# Fitting a minibinder to an HxlR-type helix-turn-helix protein

A leucine on one of the target's strands offers a branched, oily side chain with polar backbone right beside it. Around it lie an aromatic pair, more strand residues and the face of a helix. The target is an HTH hxlR-type domain-containing protein from Burkholderiales, possibly just one domain of it.

Target sequence: MRRTSFAKMSCSIARTLELVGDWWTFLIVREAFFGSRKFGEFEKALGIAPNVLTQRLGKLVEGGILVVEATSASGKALSYRLSAKGRDLFPVLVAMLQWGDKHASAPKGPPVRIVARRTGEEIAPMVLRSANGEVLDVSEVMPVAGPGAGQAVRQRMAEIAEMAEVRRAGKG

Starting binder, 83 residues: MSTIEKLKEELLKEAEKYNPGAREAVEKYWDAAEDEAKDFSSKESAYNMLVTILAAALKQHGIEKSDELYEAFKKIADKVLKE

Computed backbone of the complex, before any changes:
């Protein structure tokens, strides 16, 4: 992907992609969830070139997703651990994993399953839910302008709402 | 003085020019970063890792002008590599 900054865009997905938009970056975050902490562990798990790993780890630390510390028993090793901000990516990774297991599956089925520690049972599919916990289909949700919306976003959201009304009214 | 020791001294001097906190942060992370760099196959890769991770750590700790320090650190590493 050519270098394009999404930092100024109002879209939260675009700003997220500024932090984790490289495909190595999500795989690195996954390894941190699996317990990798040292440079060599990430390198071995991913088969990633050291210069690329260096750049991606630096970006993740700069973006606050990983924290780098010199905190071994000897005080001589760097540790790259998930921050609280980084841990909040776990539901995103699980959704991506579940989508991939269904639509981009490995020949012999999912290589990794996520289970609840207490029961050993596989976690349920990630789903859209209403504020009251009801499962919603994609047809049952829509975007609206939020408090951070500028004029362009507000106009776009109004157009989307108008199109939804036309379809619902059945004007053909 | 070995090339890695020269790199350390030059990075410390440069960090101190920006502020004393930057120098202290480089000292804090140096031993761990150097130890990790030992596993790299070339001096160029090792020095790139050191410079990049140190600069990121400085930014993590709120050191102002960390982007400028990163650029200065890259130039210093290139100079030391030529020697």
């Amino acid at each position: 992907m050519r270098r394009t900054s999404f930092a100024k865009m109002s879209c939260s997905i675009a700003r997220t992609l500024e932090l984790v938009g490289d495909w190595w970056t999500f795989l690195i975050v996954r390894e941190a969830f699996f317990g990798s902490r040292k440079f060599g562990e990430f390198e071995k798990a991913l088969g990633i070139a050291p210069n690329v790993l260096t750049q991606r780890l630096g970006k993740l630390v700069e973006g606050g997703i990983l924290v780098v510390e010199a905190t071994s028993a000897s005080g001589k090793a760097l540790s790259y651990r998930l921050s609280a901000k980084g841990r909040d990516l776990f539901p995103v990774l699980v959704a991506m994993l579940q989508w991939g297991d269904k639509h981009a599956s490995a020949p012999k089925g999912p290589p990794v399953r996520i289970v609840a520690r207490r029961t050993g049972e596989e976690i349920a599919p990630m789903v859209l839910r209403s504020a009251n916990g009801e499962v919603l289909d994609v047809s049952e949700v829509m975007p609206v302008a939020g408090p951070g919306a500028g004029q362009a976003v507000r106009q776009r959201m109004a157009e989307i709402a108008e199109m939804a009304e036309v379809r619902r009214a059945g004007k053909g | 003085m070995s090339t890695i020791e020269k790199l350390k001294e030059e990075l410390l001097k440069e960090a101190e020019k920006y502020n004393p906190g930057a120098r202290e942060a480089v000292e804090k992370y140096w031993d761990a970063a150097e130890d990790e760099a030992k596993d790299f196959s070339s001096k160029e890769s090792a020095y790139n890792m050191l410079v990049t991770i140190l600069a990121a750590a400085l930014k993590q700790h709120g050191i102002e002008k960390s982007d400028e320090l990163y650029e200065a650190f890259k130039k210093i590493a290139d100079k030391v590599l030529k020697e």

Every structure here is computed, and every outcome reflects how a model rates the predicted interface, with nothing measured.

The binder meets the site mainly through its second and third helices. Each mutant is compared with the working design, the best so far, which is initially the starting binder.

## 1. E36K

Binder E36, on helix 2, hydrogen-bonds to the backbone of target F39 and rests against F39 and that leucine, L78. What does reversing its charge do?

Prediction: The mutant is strongly disfavored by the calculation and has no reliable placement on the target. Lysine cannot accept a hydrogen bond as a carboxylate does, which may matter this close to the target's backbone.

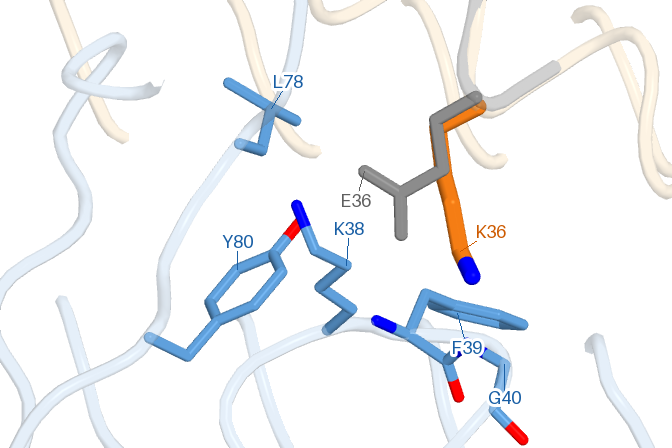
E36K laid onto the earlier pose near target F39, L78 and Y80, with the old side chain gray, the new one orange and target residues blue. Here and below, any dashes link polar atoms that lie close in one sampled model; only those that persist from model to model count as bonds in the text.

## 2. I53A

Binder I53, on helix 3, leans on target Y80. Can a methyl group do the same job?

Prediction: Alanine comes out far behind, with no dependable pose. It probably leaves a gap where isoleucine supplies nonpolar bulk against the ring.

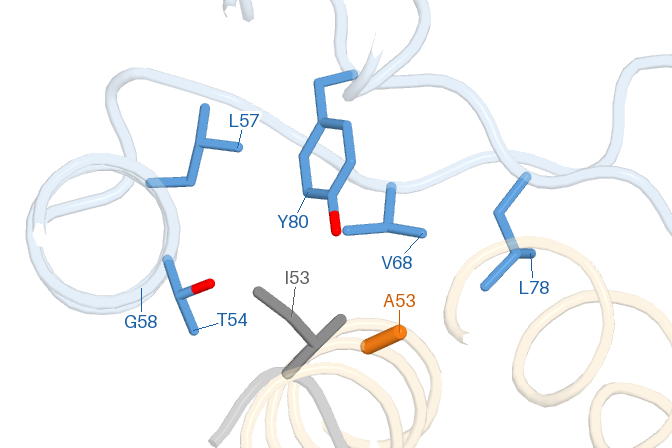
I53A with target L57, L78 and Y80.

## 3. D35S/M49N

Binder D35 grazes target K76, while binder M49 lies against target T54. How do two smaller, neutral polar residues fare?

Prediction: This is a much poorer predicted binder, and its docking is uncertain. Losing either methionine's packing or an acid near a lysine could be responsible.

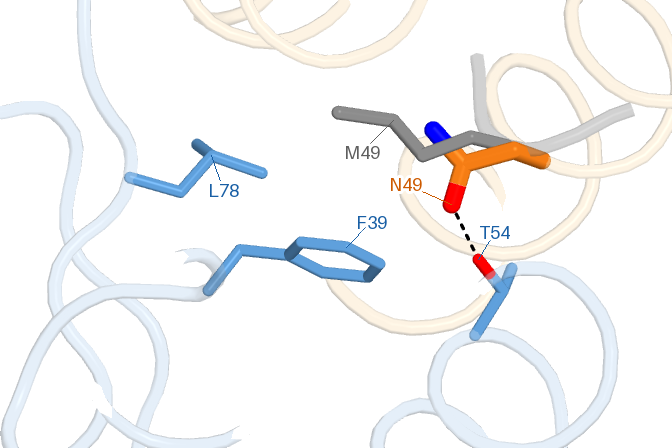
M49N with target F39, T54 and L78.

## 4. K28E

Binder K28, on helix 2, only brushes target A70. Does its charge matter?

Prediction: The calculation disfavors glutamate heavily and settles on no pose. So faint an original contact does not explain the loss.

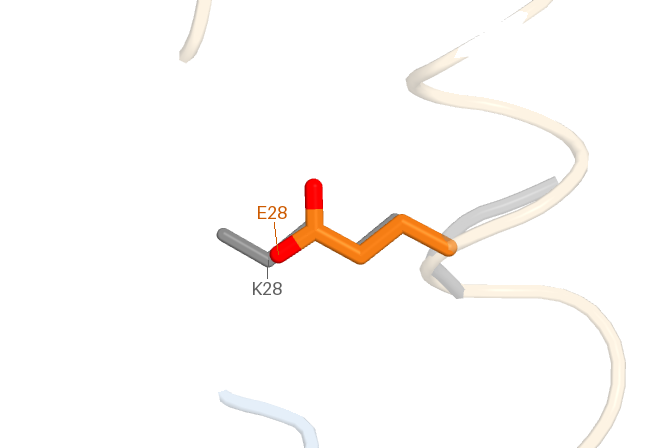
K28E laid onto the earlier pose, with no target residue close enough to draw.

## 5. D35L/A57R

Binder D35 and A57 make glancing contact with target K76 and V68, respectively. What happens with leucine and arginine there?

Prediction: The pair falls far behind and cannot be placed with confidence. Arginine may crowd the valine, or the acid may be missed, but the two effects cannot be separated.

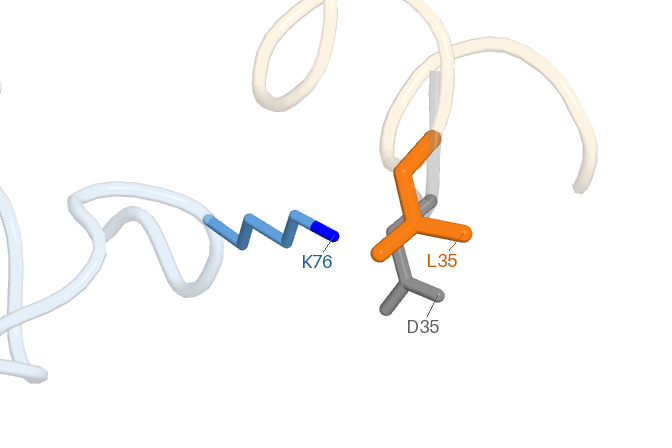
D35L beside target K76.

## 6. Y29R

Binder Y29, on helix 2, lies along target V68, E69 and A70 and hydrogen-bonds to the V68 backbone. Can arginine stand in, with a glutamate so near?

Prediction: Arginine is disfavored by a wide margin, leaving the pose unresolved. A flexible, charged chain probably cannot reproduce a flat ring that both covers the strand and positions a hydroxyl.

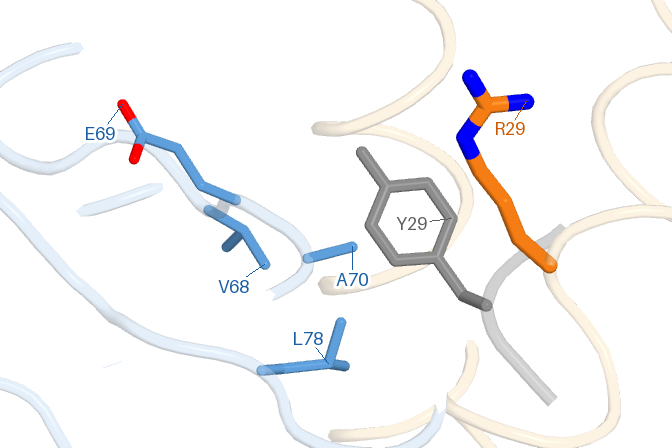
Y29R with target V68, E69, A70 and L78.

## 7. A32G/A33Q

Binder A32 nestles among target A70, K76, A77 and L78, and binder A33 just reaches L78. What if one shrinks while the other grows?

Prediction: The mutant comes out behind, plainly though less steeply than the earlier ones, and its placement is doubtful. Glycine may cost packing and helix stability, while glutamine may lack room.

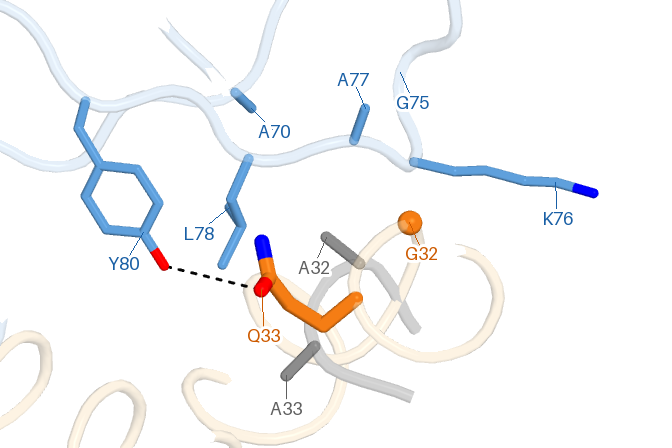
A32G/A33Q with target A70, K76, A77 and L78.

## 8. A33E/A57M

Binder A33 and A57 sit at the edge of contact with target L78 and V68, respectively. Is there space for longer side chains?

Prediction: A far poorer predicted binder results, without a trustworthy pose. A lightly touching alanine may mark a tight gap, although either replacement could account for the loss.

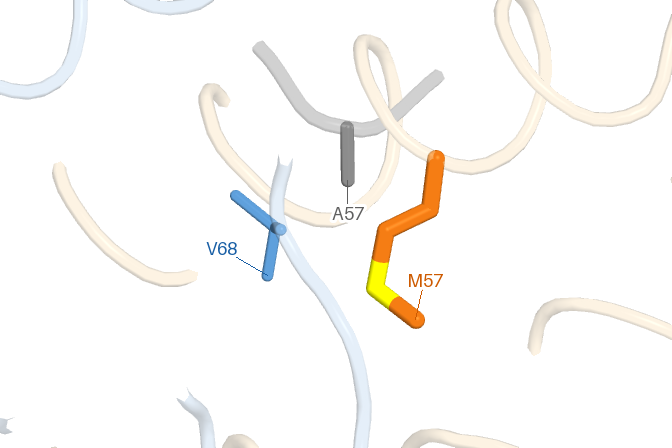
A57M beside target V68.

## 9. Y29W/Q60N

Binder Y29 and Q60 both hydrogen-bond to the backbone of target V68. Y29 also covers target V68 to A70, while Q60, on helix 3, meets target V61 and V67. Will related side chains serve?

Prediction: The calculation strongly disfavors them and yields no firm docking. Tryptophan moves the hydrogen-bond donor and asparagine shortens the reach, so either may miss the backbone.

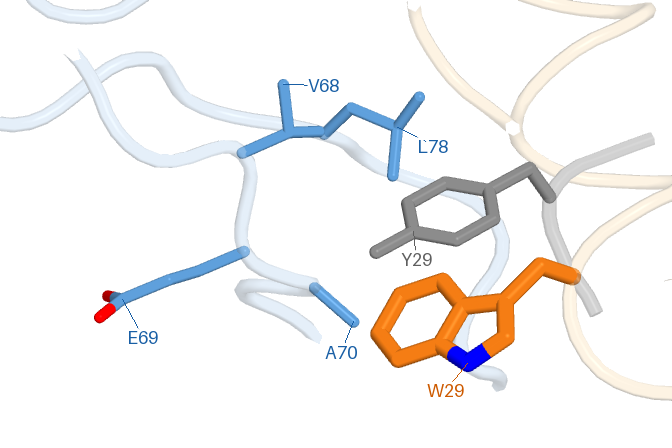
Y29W with target V68, E69, A70 and L78.

## 10. E36R

Binder E36 touches target F39 and L78 and bonds to the F39 backbone. Does arginine behave differently from lysine here?

Prediction: It too comes out far behind, with no settled pose. Both residues are long and positive, so charge, length or both may be at fault.

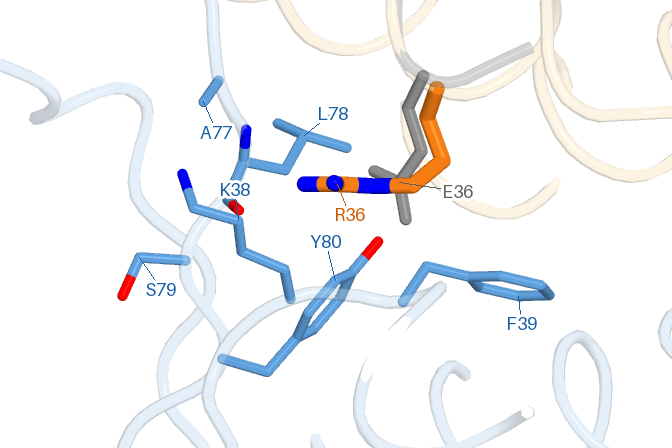
E36R laid onto the earlier pose near target K38, F39, L78 and Y80.

## 11. S45Q/Q60M

Binder S45 skims target N51. Binder Q60 contacts target V61 and V67 and bonds to the V68 backbone. What follows from lengthening the serine and trading the amide for a thioether?

Prediction: Predicted binding drops sharply, and the pose becomes unreliable. Methionine could suit the valines but cannot replace the amide's hydrogen bond. S45Q may also contribute.

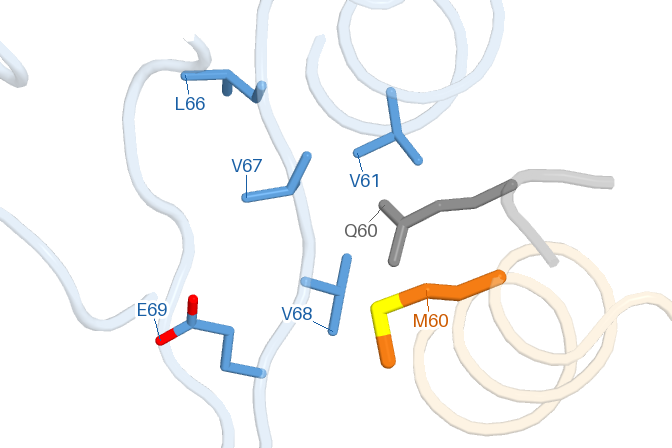
Q60M with target V61, V67 and V68.

## 12. E36D

Binder E36 reaches the backbone of target F39 and rests on F39 and L78. What if the acid is one methylene shorter?

Prediction: Aspartate is strongly favored by the calculation, and this mutant becomes the working design. D36 gives up F39, hydrogen-bonds to the backbone of target L78 and packs against A77 and L78. Binder A33 now rests on L78 too. The shorter acid plausibly lets helix 2 sit more snugly on the strand, with less side-chain flexibility to lose.

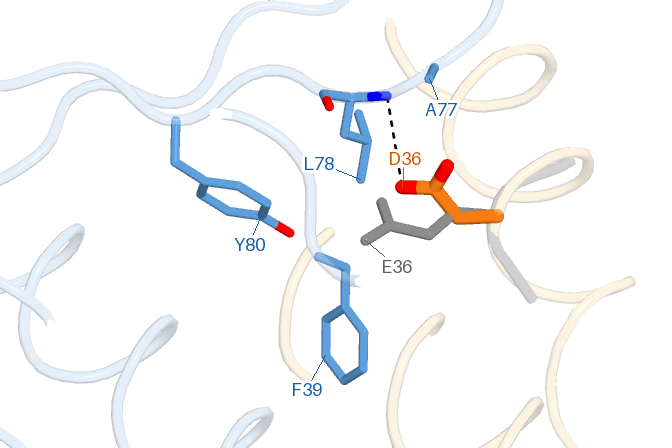
E36D with target F39, A77, L78 and Y80.

## 13. A32N/D36E

Binder A32 now fits against target A70, A77 and L78, while binder D36 contacts A77 and L78 and bonds to the L78 backbone. How does asparagine at 32 fare alongside a return to glutamate?

Prediction: The combination comes out far behind and has no convincing placement. Undoing E36D could explain that by itself, so we learn little about asparagine.

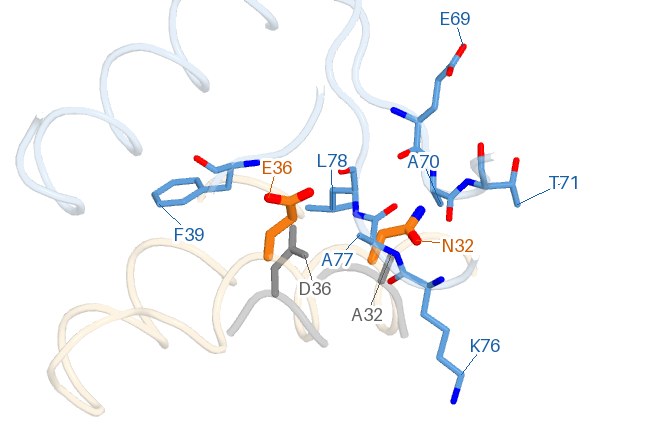
A32N/D36E laid onto the earlier pose near target F39, A70, A77 and L78.

## 14. Y47F/D67S

Binder Y47, on helix 3, and D67, on helix 4, have no steady contact with the target in the working design. Does removing a hydroxyl and a charge register?

Prediction: The mutant is a plainly better predicted binder, and both replacements join E36D in the working design. Neither new residue keeps contact with the target, so contacts do not explain the gain. Binder D67 lies near target E62 in the starting model, making reduced repulsion conceivable, but neither replacement is tested alone.

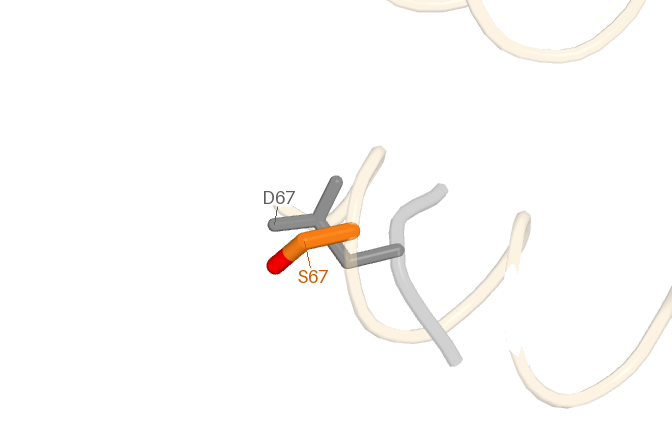
D67S, with no target residue close enough to draw.

## 15. K79R

Binder K79, on helix 4, makes no lasting contact with the target. What does exchanging one basic residue for another do?

Prediction: The two come out about level, and the working design keeps lysine. Arginine also stays clear of the target, and conserving charge away from the interface presumably changes little.

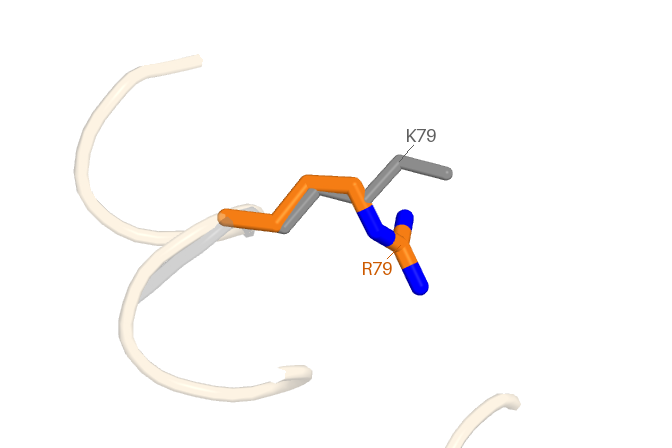
K79R, with no target residue near enough to show.

## 16. A32L/I53V

Binder A32 meets target A70, A77 and L78, and binder I53 now contacts target L57, L78 and Y80. Can nonpolar bulk be added at one position and trimmed at the other?

Prediction: The exchange is heavily disfavored, with no secure pose. Leucine may push helix 2 away, while valine may underfill its space, as alanine seems to. Either could suffice.

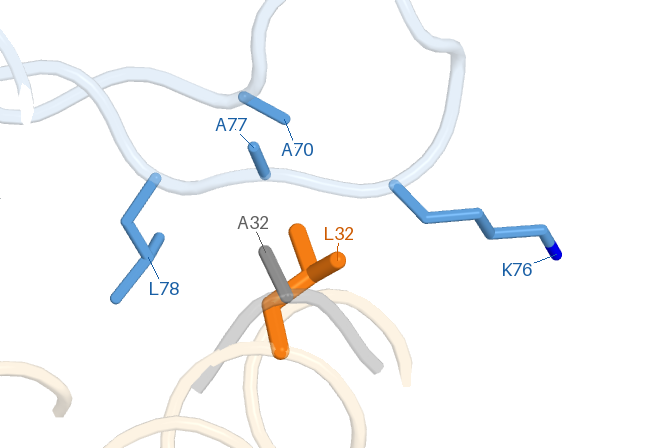
A32L with target A70, K76, A77 and L78.

## 17. A33R

Binder A33 rests on target L78. Can this position take a long, charged side chain?

Prediction: Arginine gives a much poorer predicted binder that the model cannot dock reliably. Together with the glutamine and glutamate mutants, this isolated replacement suggests there is little room beside the leucine.

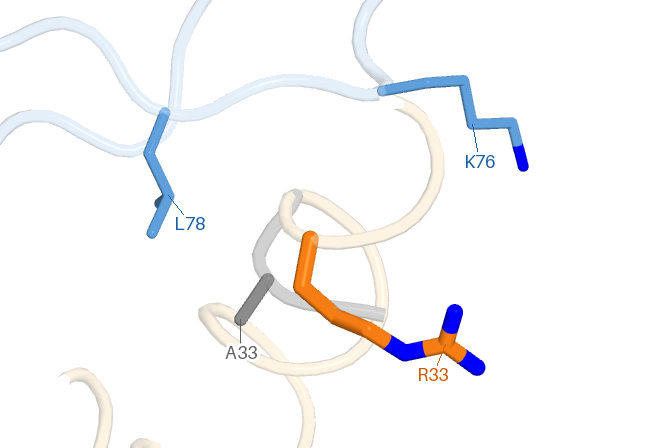
A33R with target K76 and L78.

## 18. Q60K

Binder Q60 lies against target V61 and V67 and bonds to the V68 backbone. Can lysine's amine substitute for the amide?

Prediction: Lysine comes out far behind, its pose undetermined. The position probably needs a neutral hydrogen-bonding group at glutamine's reach, which would also fit the asparagine and methionine mutants.

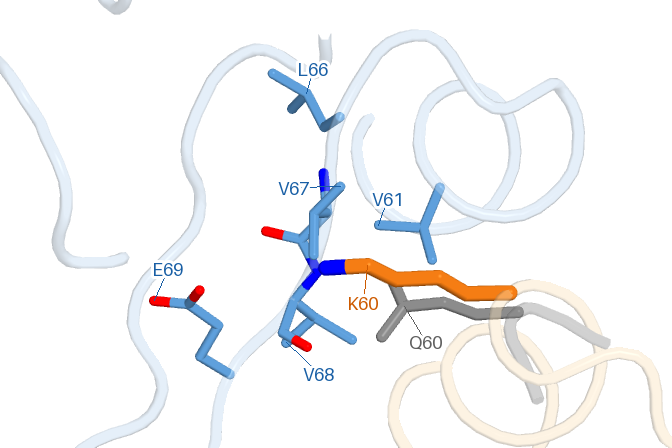
Q60K laid onto the earlier pose near target V61, V67 and V68.

## What the target wants from a binder

The best design overall carries E36D/Y47F/D67S. It is a far better predicted binder than the start, with a confidently modelled interface.

Final sequence: MSTIEKLKEELLKEAEKYNPGAREAVEKYWDAAEDDAKDFSSKESAFNMLVTILAAALKQHGIEKSSELYEAFKKIADKVLKE

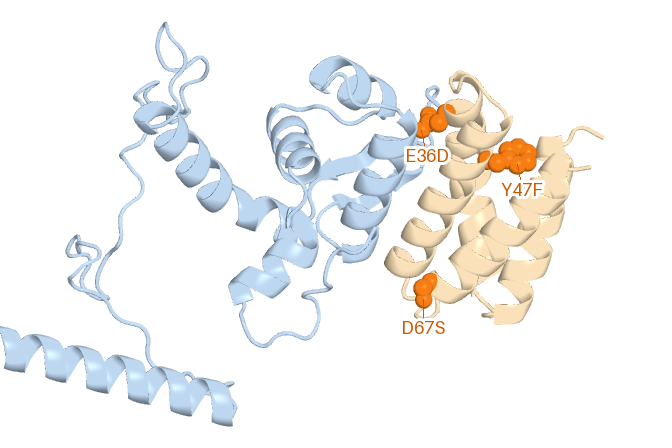
The whole final complex, with the target pale blue, the binder pale orange and side chains that differ from the start as orange spheres.

The predictions favor a binder that hydrogen-bonds to the target's strand backbone and packs closely around it. On the binder, that means a short acid at 36 for target L78, and tyrosine at 29 and glutamine at 60 for target V68. They also favor isoleucine's bulk at 53, against target L57, L78 and Y80, and alanine at 33, against L78. Small residues at binder 32 and 57 appear preferable, though these positions change only in pairs.

The rest of the modelled interface places binder F40 on target F39 and P50, binder M49 and T52 on target T54, and binder A56 on target G58 and V61. Binder D35 meets target K76, and binder K59 meets target E62. None of these is tested alone. Away from the interface, the calculation favors binder F47 and S67 as a pair.

By these predictions, a binder should avoid positive charge at its positions 29, 33, 36 and 60, glutamate at 28, a cavity at 53, and long side chains where helix 2 lies close to target L78.